The target was a proprotein convertase P-domain-containing protein from Virgisporangium.

Target sequence: ASKVTNAASGSPNKLVFTGNIKPTGTPAGTTVYIINPTVLPIADRATVESPITVANAAGNGSRTAQVKVSARHTDRGDLAVFLIAPDGTQYTLKTATSGDDVANLNAAYTVDLSGEVRAGTWKLRVQDQFAGDTGTLDTWNLTI

Starting nanobody, numbered sequentially along the chain: EVQLVESGGGLVQAGGSLRLSCVASGILDYDYYYAWYRQPPGNERDWVATIFQDVTLYADSVKGRFTVSRDNAKNTLYLQMNSLEPEDTATYYCWDGENFIWGQGTLVTVSS

Predicted starting complex, target first:
């Protein structure tokens, strides 16, 4: 393997690189993998946000950036999921869907982030849009 | 269809050691994220350790005491737990982050 993982101080901002250690930063065009493994409760009809801070990474995101999300919930259709860029731009990953009563959300989303400077704090926003159910956001990761 | 089966849990005295195993029904992929989580009684699941390629990460509470590793010939992930404390009592789960698969868990009880 040619990659070494750097951990950011302070959970939940964990960094996993598929590259060499970069003490002064990650160059433009080098893929950055970041995992937030912290479990957050999703209260009924609540919005939660889970951060990933991309530090010391040059350039913009990938046209084929990926967001992987794992959440436990009785009805995944209740959940809407958004990625919030450091400048506040919102990317809709999943809309809530009545009639989708499958338990748990486990999904990978491809999103074009080439218009975004990638350094900064990204947020996964998860909204429970229907009454009666709760869950947890177990983990998510960002590949940019 | 990959399945993950944990084993090796049990009762151990504080200061003791256990090795947990997580056997995959398929091939452990070098490029997949694998992790251990634990759920203490009455609490939410907490992250313990991650292995990705040759890189390992640990929660601060277990750093220096726990080691995650894998044996690709046996399709098995391991969690070596040393210097166990009563606060390590939990059900331990193996996680495949690429296929979104949890194991069924193995209970570890650390008595004082």

Every structure and binding outcome described here was computed, and none was measured.

The first step was Asp54Leu, in the binder's CDR2, and the variant's predicted association with the target was on par with that of the parent sequence, meaning the best design so far. Neither the aspartate nor the leucine made a steady contact with the target. Elsewhere, the binder's Arg45 came to rest against the target's Arg72, while the binder's Val55 lost touch with the target's Val4. A hydrophobic side chain generally helps only when it has a surface to bury itself against, and this leucine apparently found none. Asp54 was kept.

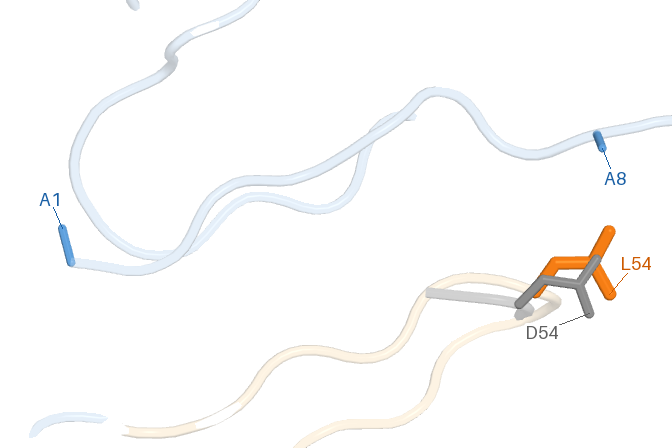
Asp54Leu is shown with the target's Ala1 and Ala8, with the old side chain in gray, the new one in orange and target residues in blue. The close-ups each come from a single predicted structure, whose polar contacts are dashed; only those that persist from model to model count as bonds in the text.

Next came Trp95His, in CDR3, after which predicted affinity stood about level with that of the parent sequence. The tryptophan had lain against Ser70 and Thr139, both on strands of the target, whereas the smaller histidine only grazed Thr139. The binder's Val55 again lost its contact with the target's Val4. These losses do not explain the even result, although histidine is still a flat aromatic ring and may have filled enough of the same space. The replacement was not carried forward.

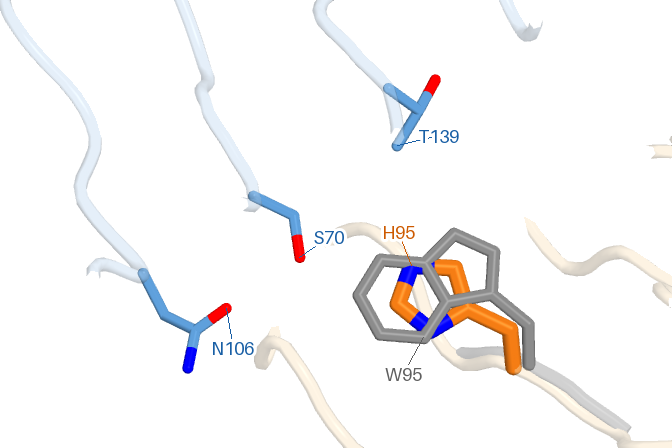
Trp95His is shown with the target's Ser70, Asn106 and Thr139.

Asp54Val, back in CDR2, was predicted to leave binding essentially unchanged. Like the aspartate it replaced, the valine had no lasting contact with the target. An acid and two differently shaped hydrophobic side chains had now performed alike, which suggested that position 54 lay outside the working interface in this pose. The parent sequence stayed as it was.

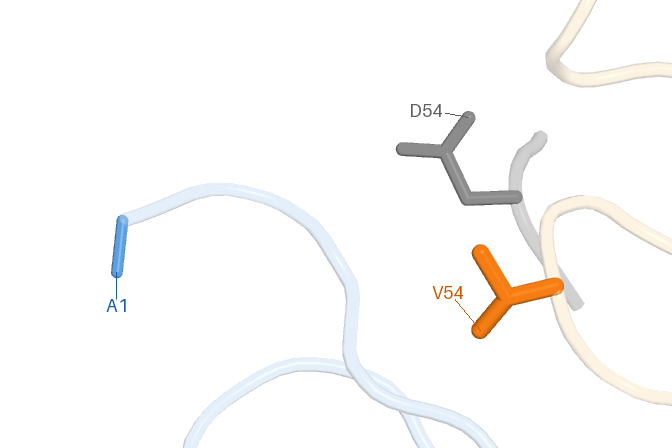
Asp54Val is shown with the target's Ala1.

The following step made the replacement Val55Ile, one residue further along CDR2, and the modelled interaction with the target was largely unaffected. The valine had packed against the target's Val4, and the isoleucine, longer by one carbon, packed against the target's Val16 instead. One small hydrophobic contact had been traded for another of the same kind, which plausibly accounted for the tie. Val55 was retained.

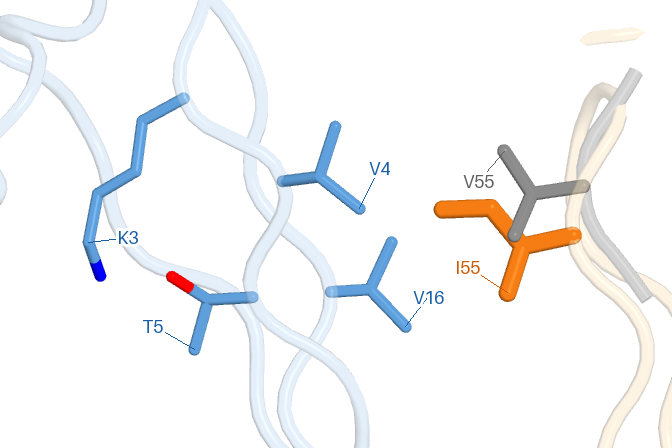
Val55Ile is shown with the target's Lys3, Val4, Thr5 and Val16.

Then came Tyr30Glu, in CDR1, and the variant and the parent sequence were predicted to bind about equally well. The tyrosine ring had rested on Ala1, at the very start of the target chain, and the glutamate found no stable partner. The binder's Arg45 once more settled against the target's Arg72. Chain ends are often mobile, so the contact with Ala1 may have been worth little to begin with. This replacement was also set aside.

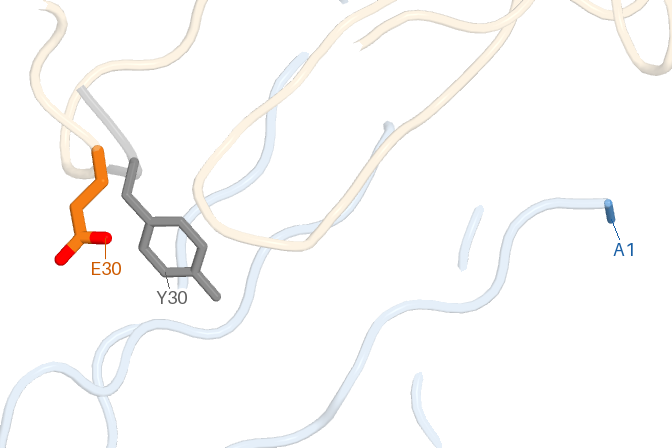
Tyr30Glu is shown with the target's Ala1.

For the binder carrying Gly97Lys, in CDR3, predicted association was disfavored relative to the parent sequence. The glycine had only brushed the target's Lys68. With lysine in its place the binder could not be positioned with confidence, so there were no reliable new contacts to read. A likely reason was that the replacement put a long, positively charged side chain next to another one, inviting both repulsion and crowding. Gly97 stayed in place.

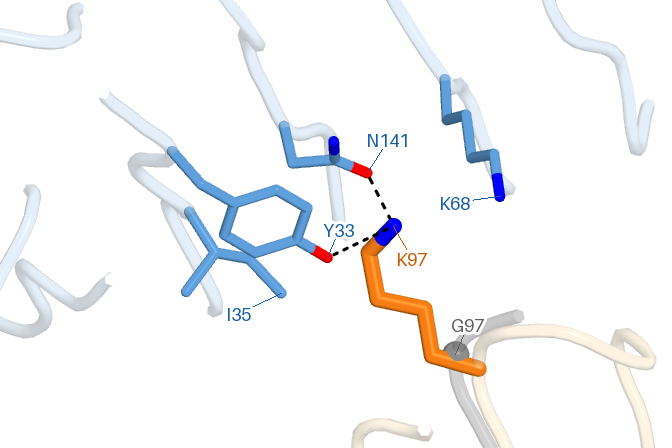
Gly97Lys is shown with the target's Tyr33, Ile35, Lys68 and Asn141.

After Leu57Ala, in CDR2, predicted affinity stood above that of the parent sequence. The leucine had packed against Lys14, in a loop of the target, while the alanine made no steady contact. The binder shifted its pose, and its framework residue Trp47 also came away from Lys14. Lost contacts alone cannot explain a gain. One possibility was that the bulky leucine had propped the binder in a less favorable position, and that trimming it to a methyl group let the rest of the surface settle. Leu57Ala became part of the parent sequence.

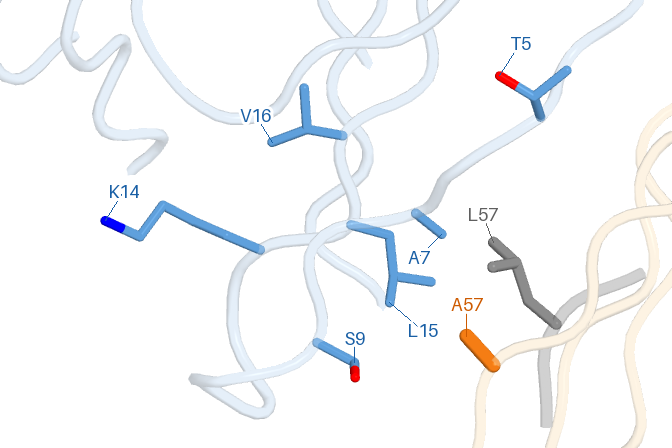
Leu57Ala is shown with the target's Thr5, Ala7, Ser9, Lys14, Leu15 and Val16.

Phe100Ser, in CDR3, was predicted to weaken binding greatly. The phenylalanine had packed against Lys68, Asn106 and Ala107, all on strands of the target. The serine variant yielded no trustworthy model of the complex. An aromatic ring can cover the hydrocarbon part of a lysine and its neighbors in a way that a small hydroxyl side chain cannot, so the ring had probably been serving as an anchor. Phe100 was kept.

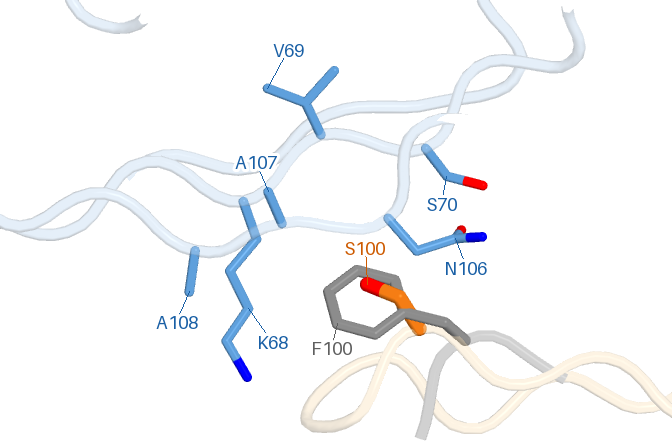
Phe100Ser is shown with the target's Lys68, Val69, Ser70, Asn106, Ala107 and Ala108.

With Phe100Pro at the same position, the modelled interaction suffered badly. The ring that had covered the target's Lys68, Asn106 and Ala107 was gone, and again the binder's placement was too uncertain to interpret. Proline is largely nonpolar, but it reaches only a short way from the backbone and restricts the shape of a loop. Since serine had fared similarly without that restriction, the missing phenyl ring was the simpler explanation. The parent sequence was unchanged.

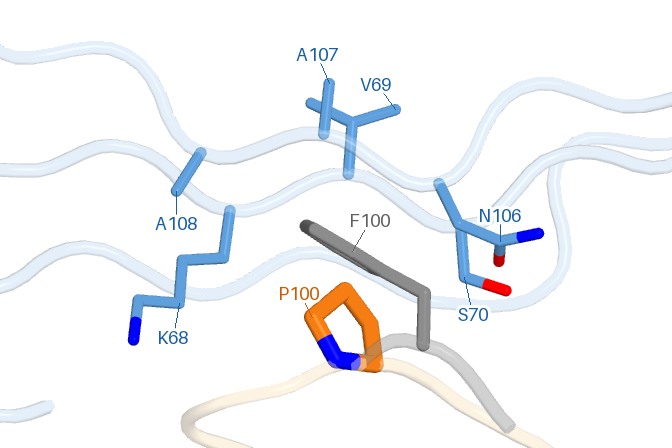
Phe100Pro is shown with the target's Lys68, Val69, Ser70, Asn106, Ala107 and Ala108.

The next step was Phe52Ile, in CDR2, and this variant was predicted to bind far more tightly than the parent sequence. In the starting design Phe52 had touched the target's Val16 and Thr18, but in the parent sequence carrying Ala57 it had no steady contact. The isoleucine packed against the target's Val16, Tyr33 and Ile35. The pose shifted, and the binder's own Tyr33, in CDR1, gained a hydrogen bond to the target's Thr139. A compact, branched side chain seemed to fit this hydrophobic patch better than a broad ring, and some of the benefit may have come from the reseating that accompanied it. Phe52Ile was carried forward alongside Leu57Ala.

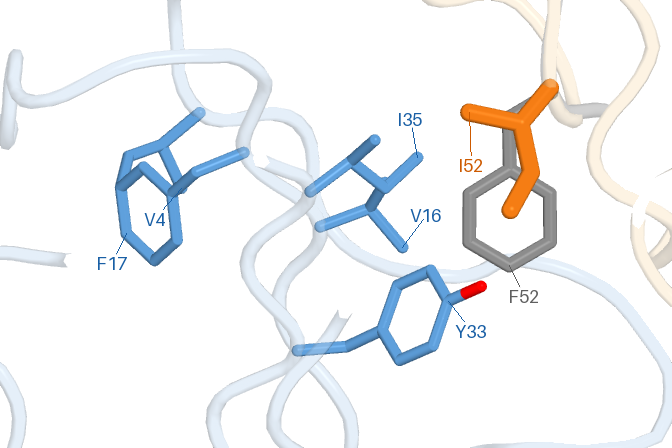
Phe52Ile is shown with the target's Val4, Val16, Phe17, Tyr33 and Ile35.

For the binder carrying Asp31Tyr, in CDR1, association was predicted to be less favorable than for the parent sequence. The aspartate had made no steady contact, and the tyrosine barely reached the target's Ala7. The pose moved, bringing the binder's Val55 against the target's Lys3. The contacts gave no clear reason for the decline, though the large ring may have nudged the binder off a better position while burying little of itself. Asp31 was retained.

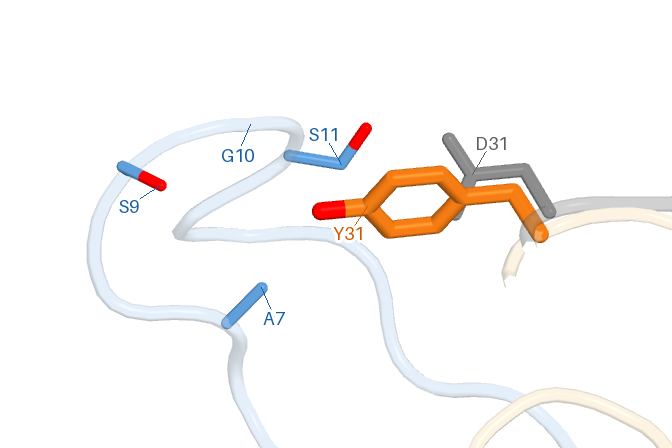
Asp31Tyr is shown with the target's Ala7, Ser9, Gly10 and Ser11.

Following Trp95Thr, in CDR3, predicted affinity fell far below that of the parent sequence. The threonine kept none of the tryptophan's packing on the target's Ser70 and Thr139, and the hydrogen bond from the binder's Tyr33 to Thr139 disappeared as well. Histidine had been tolerated here, which suggested that the position needed a ring of some size and that threonine was too short. The comparison was imperfect, however, because histidine had been tried in an earlier parent sequence that lacked this hydrogen bond. Trp95 stayed.

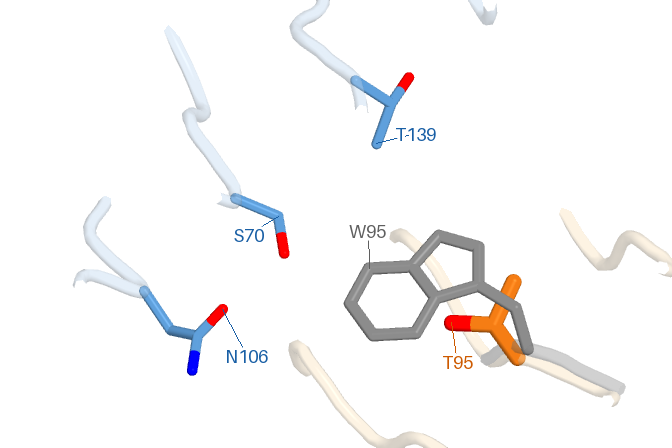
Trp95Thr is shown with the target's Ser70, Asn106 and Thr139.

Tyr33Arg, in the binder's CDR1, was predicted to weaken binding sharply. The tyrosine had packed against the target's Ile35 and Thr139 and made a hydrogen bond to Thr139. The arginine kept the Ile35 contact and a hydrogen bond to Thr139, but no longer packed on that threonine. In the shifted pose, the binder's Glu44, Ile52 and Ala57 gained contacts with the target's Pro41, Phe17 and Leu15, respectively. Meanwhile, the binder's Ile52 left the target's Tyr33, and its Trp95 left the target's Ser70. Keeping a hydrogen bond was evidently not enough, and the rigid ring had probably helped hold the surrounding interface in register. The replacement was dropped.

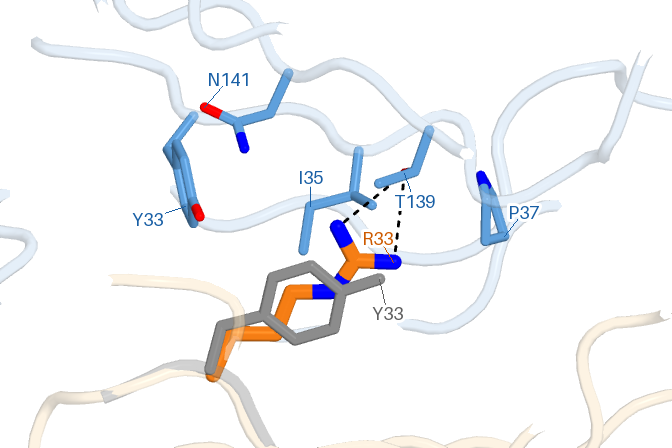
Tyr33Arg is shown with the target's Tyr33, Ile35, Pro37, Thr139 and Asn141, with the old binder laid onto the new pose.

With Phe100Thr, in CDR3, the computed interaction suffered heavily. In this parent sequence the phenylalanine had covered the target's Lys68, Ser70, Asn106 and Ala107, whereas the threonine reached only Lys68 and Asn106. The binder moved, so that its Tyr37 formed a hydrogen bond to the target's Thr139 while its Tyr33 lost one. The binder's Trp47 and Ile52 also picked up the target's Leu15 and Phe17, respectively, but these gains did not compensate. Serine, proline and threonine all pointed to a need for a large, flat side chain here, and Phe100 remained.

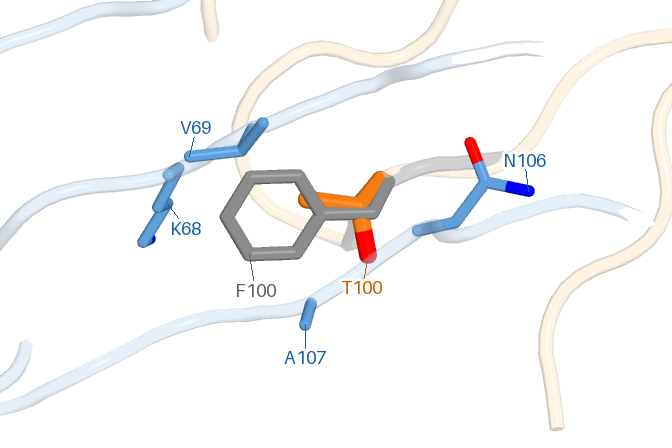
Phe100Thr is shown with the target's Lys68, Val69, Asn106 and Ala107, with the old binder laid onto the new pose.

Then came Gly97Asp, in CDR3, and the variant was predicted to bind more tightly than the parent sequence. Where the glycine had merely grazed the target's Lys68, the aspartate formed a salt bridge and a backbone hydrogen bond with it, along with a hydrogen bond to the target's Asn141. Lysine at this position had been unfavorable in an earlier parent sequence. Together, the results suggested that the site had room for a short side chain and preferred a charge opposite to that of Lys68. Gly97Asp was carried forward.

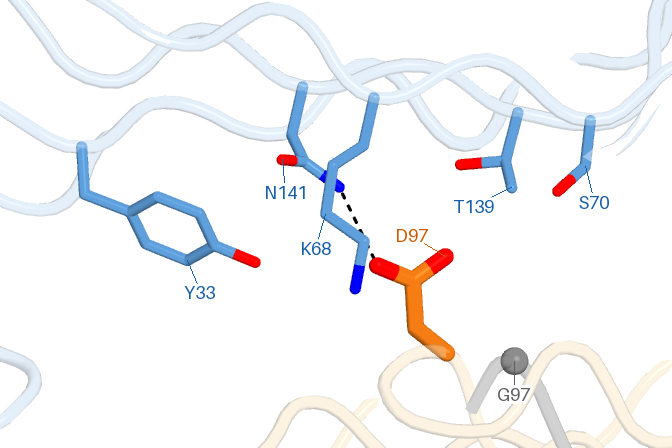
Gly97Asp is shown with the target's Tyr33, Lys68, Ser70, Thr139 and Asn141.

The best design overall combined Phe52Ile, Leu57Ala and Gly97Asp. It was predicted to bind far better than the starting nanobody, and its interface was modelled with confidence.

Final sequence: EVQLVESGGGLVQAGGSLRLSCVASGILDYDYYYAWYRQPPGNERDWVATIIQDVTAYADSVKGRFTVSRDNAKNTLYLQMNSLEPEDTATYYCWDDENFIWGQGTLVTVSS

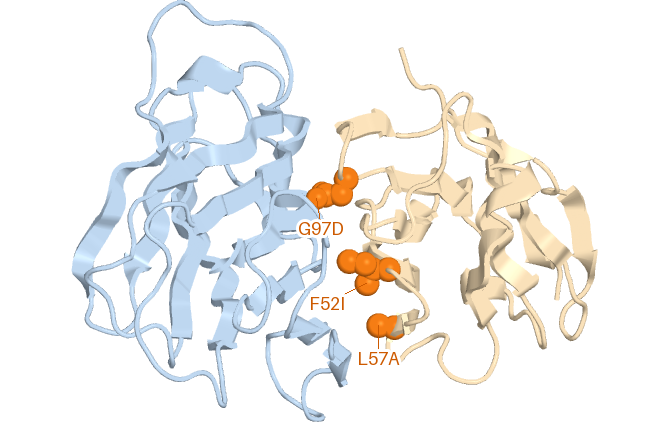
The whole final complex is shown with the target in pale blue, the binder in pale orange and the side chains that differ from the start as orange spheres.

Against this target, the predictions favored aromatic side chains laid across the strands. The binder's Phe100 covered the target's Lys68, Asn106 and Ala107, its Trp95 covered Ser70 and Thr139, and its Tyr33 packed on Ile35 and Thr139 while hydrogen bonding to the latter. Beside these rings, a short acid at binder position 97 suited the target's Lys68 and Asn141.

In CDR2 the predictions favored more compact hydrophobic side chains. In the final model, the binder's Ile52 lay against the target's Tyr33, and its Ala57 against Leu15. The framework added contacts that no replacement tested directly, including the binder's Tyr37 with the target's Pro37 and Val39, Trp47 with Lys14 and Pro37, and Trp102 with Asp138. Binder positions 30, 54 and 55 were indifferent to the replacements tried in the starting design.

The predictions argued against small side chains at binder positions 95 and 100, arginine in place of the ring at 33, a positive charge at 97, and the bulkier choices of tyrosine at 31, phenylalanine at 52 and leucine at 57.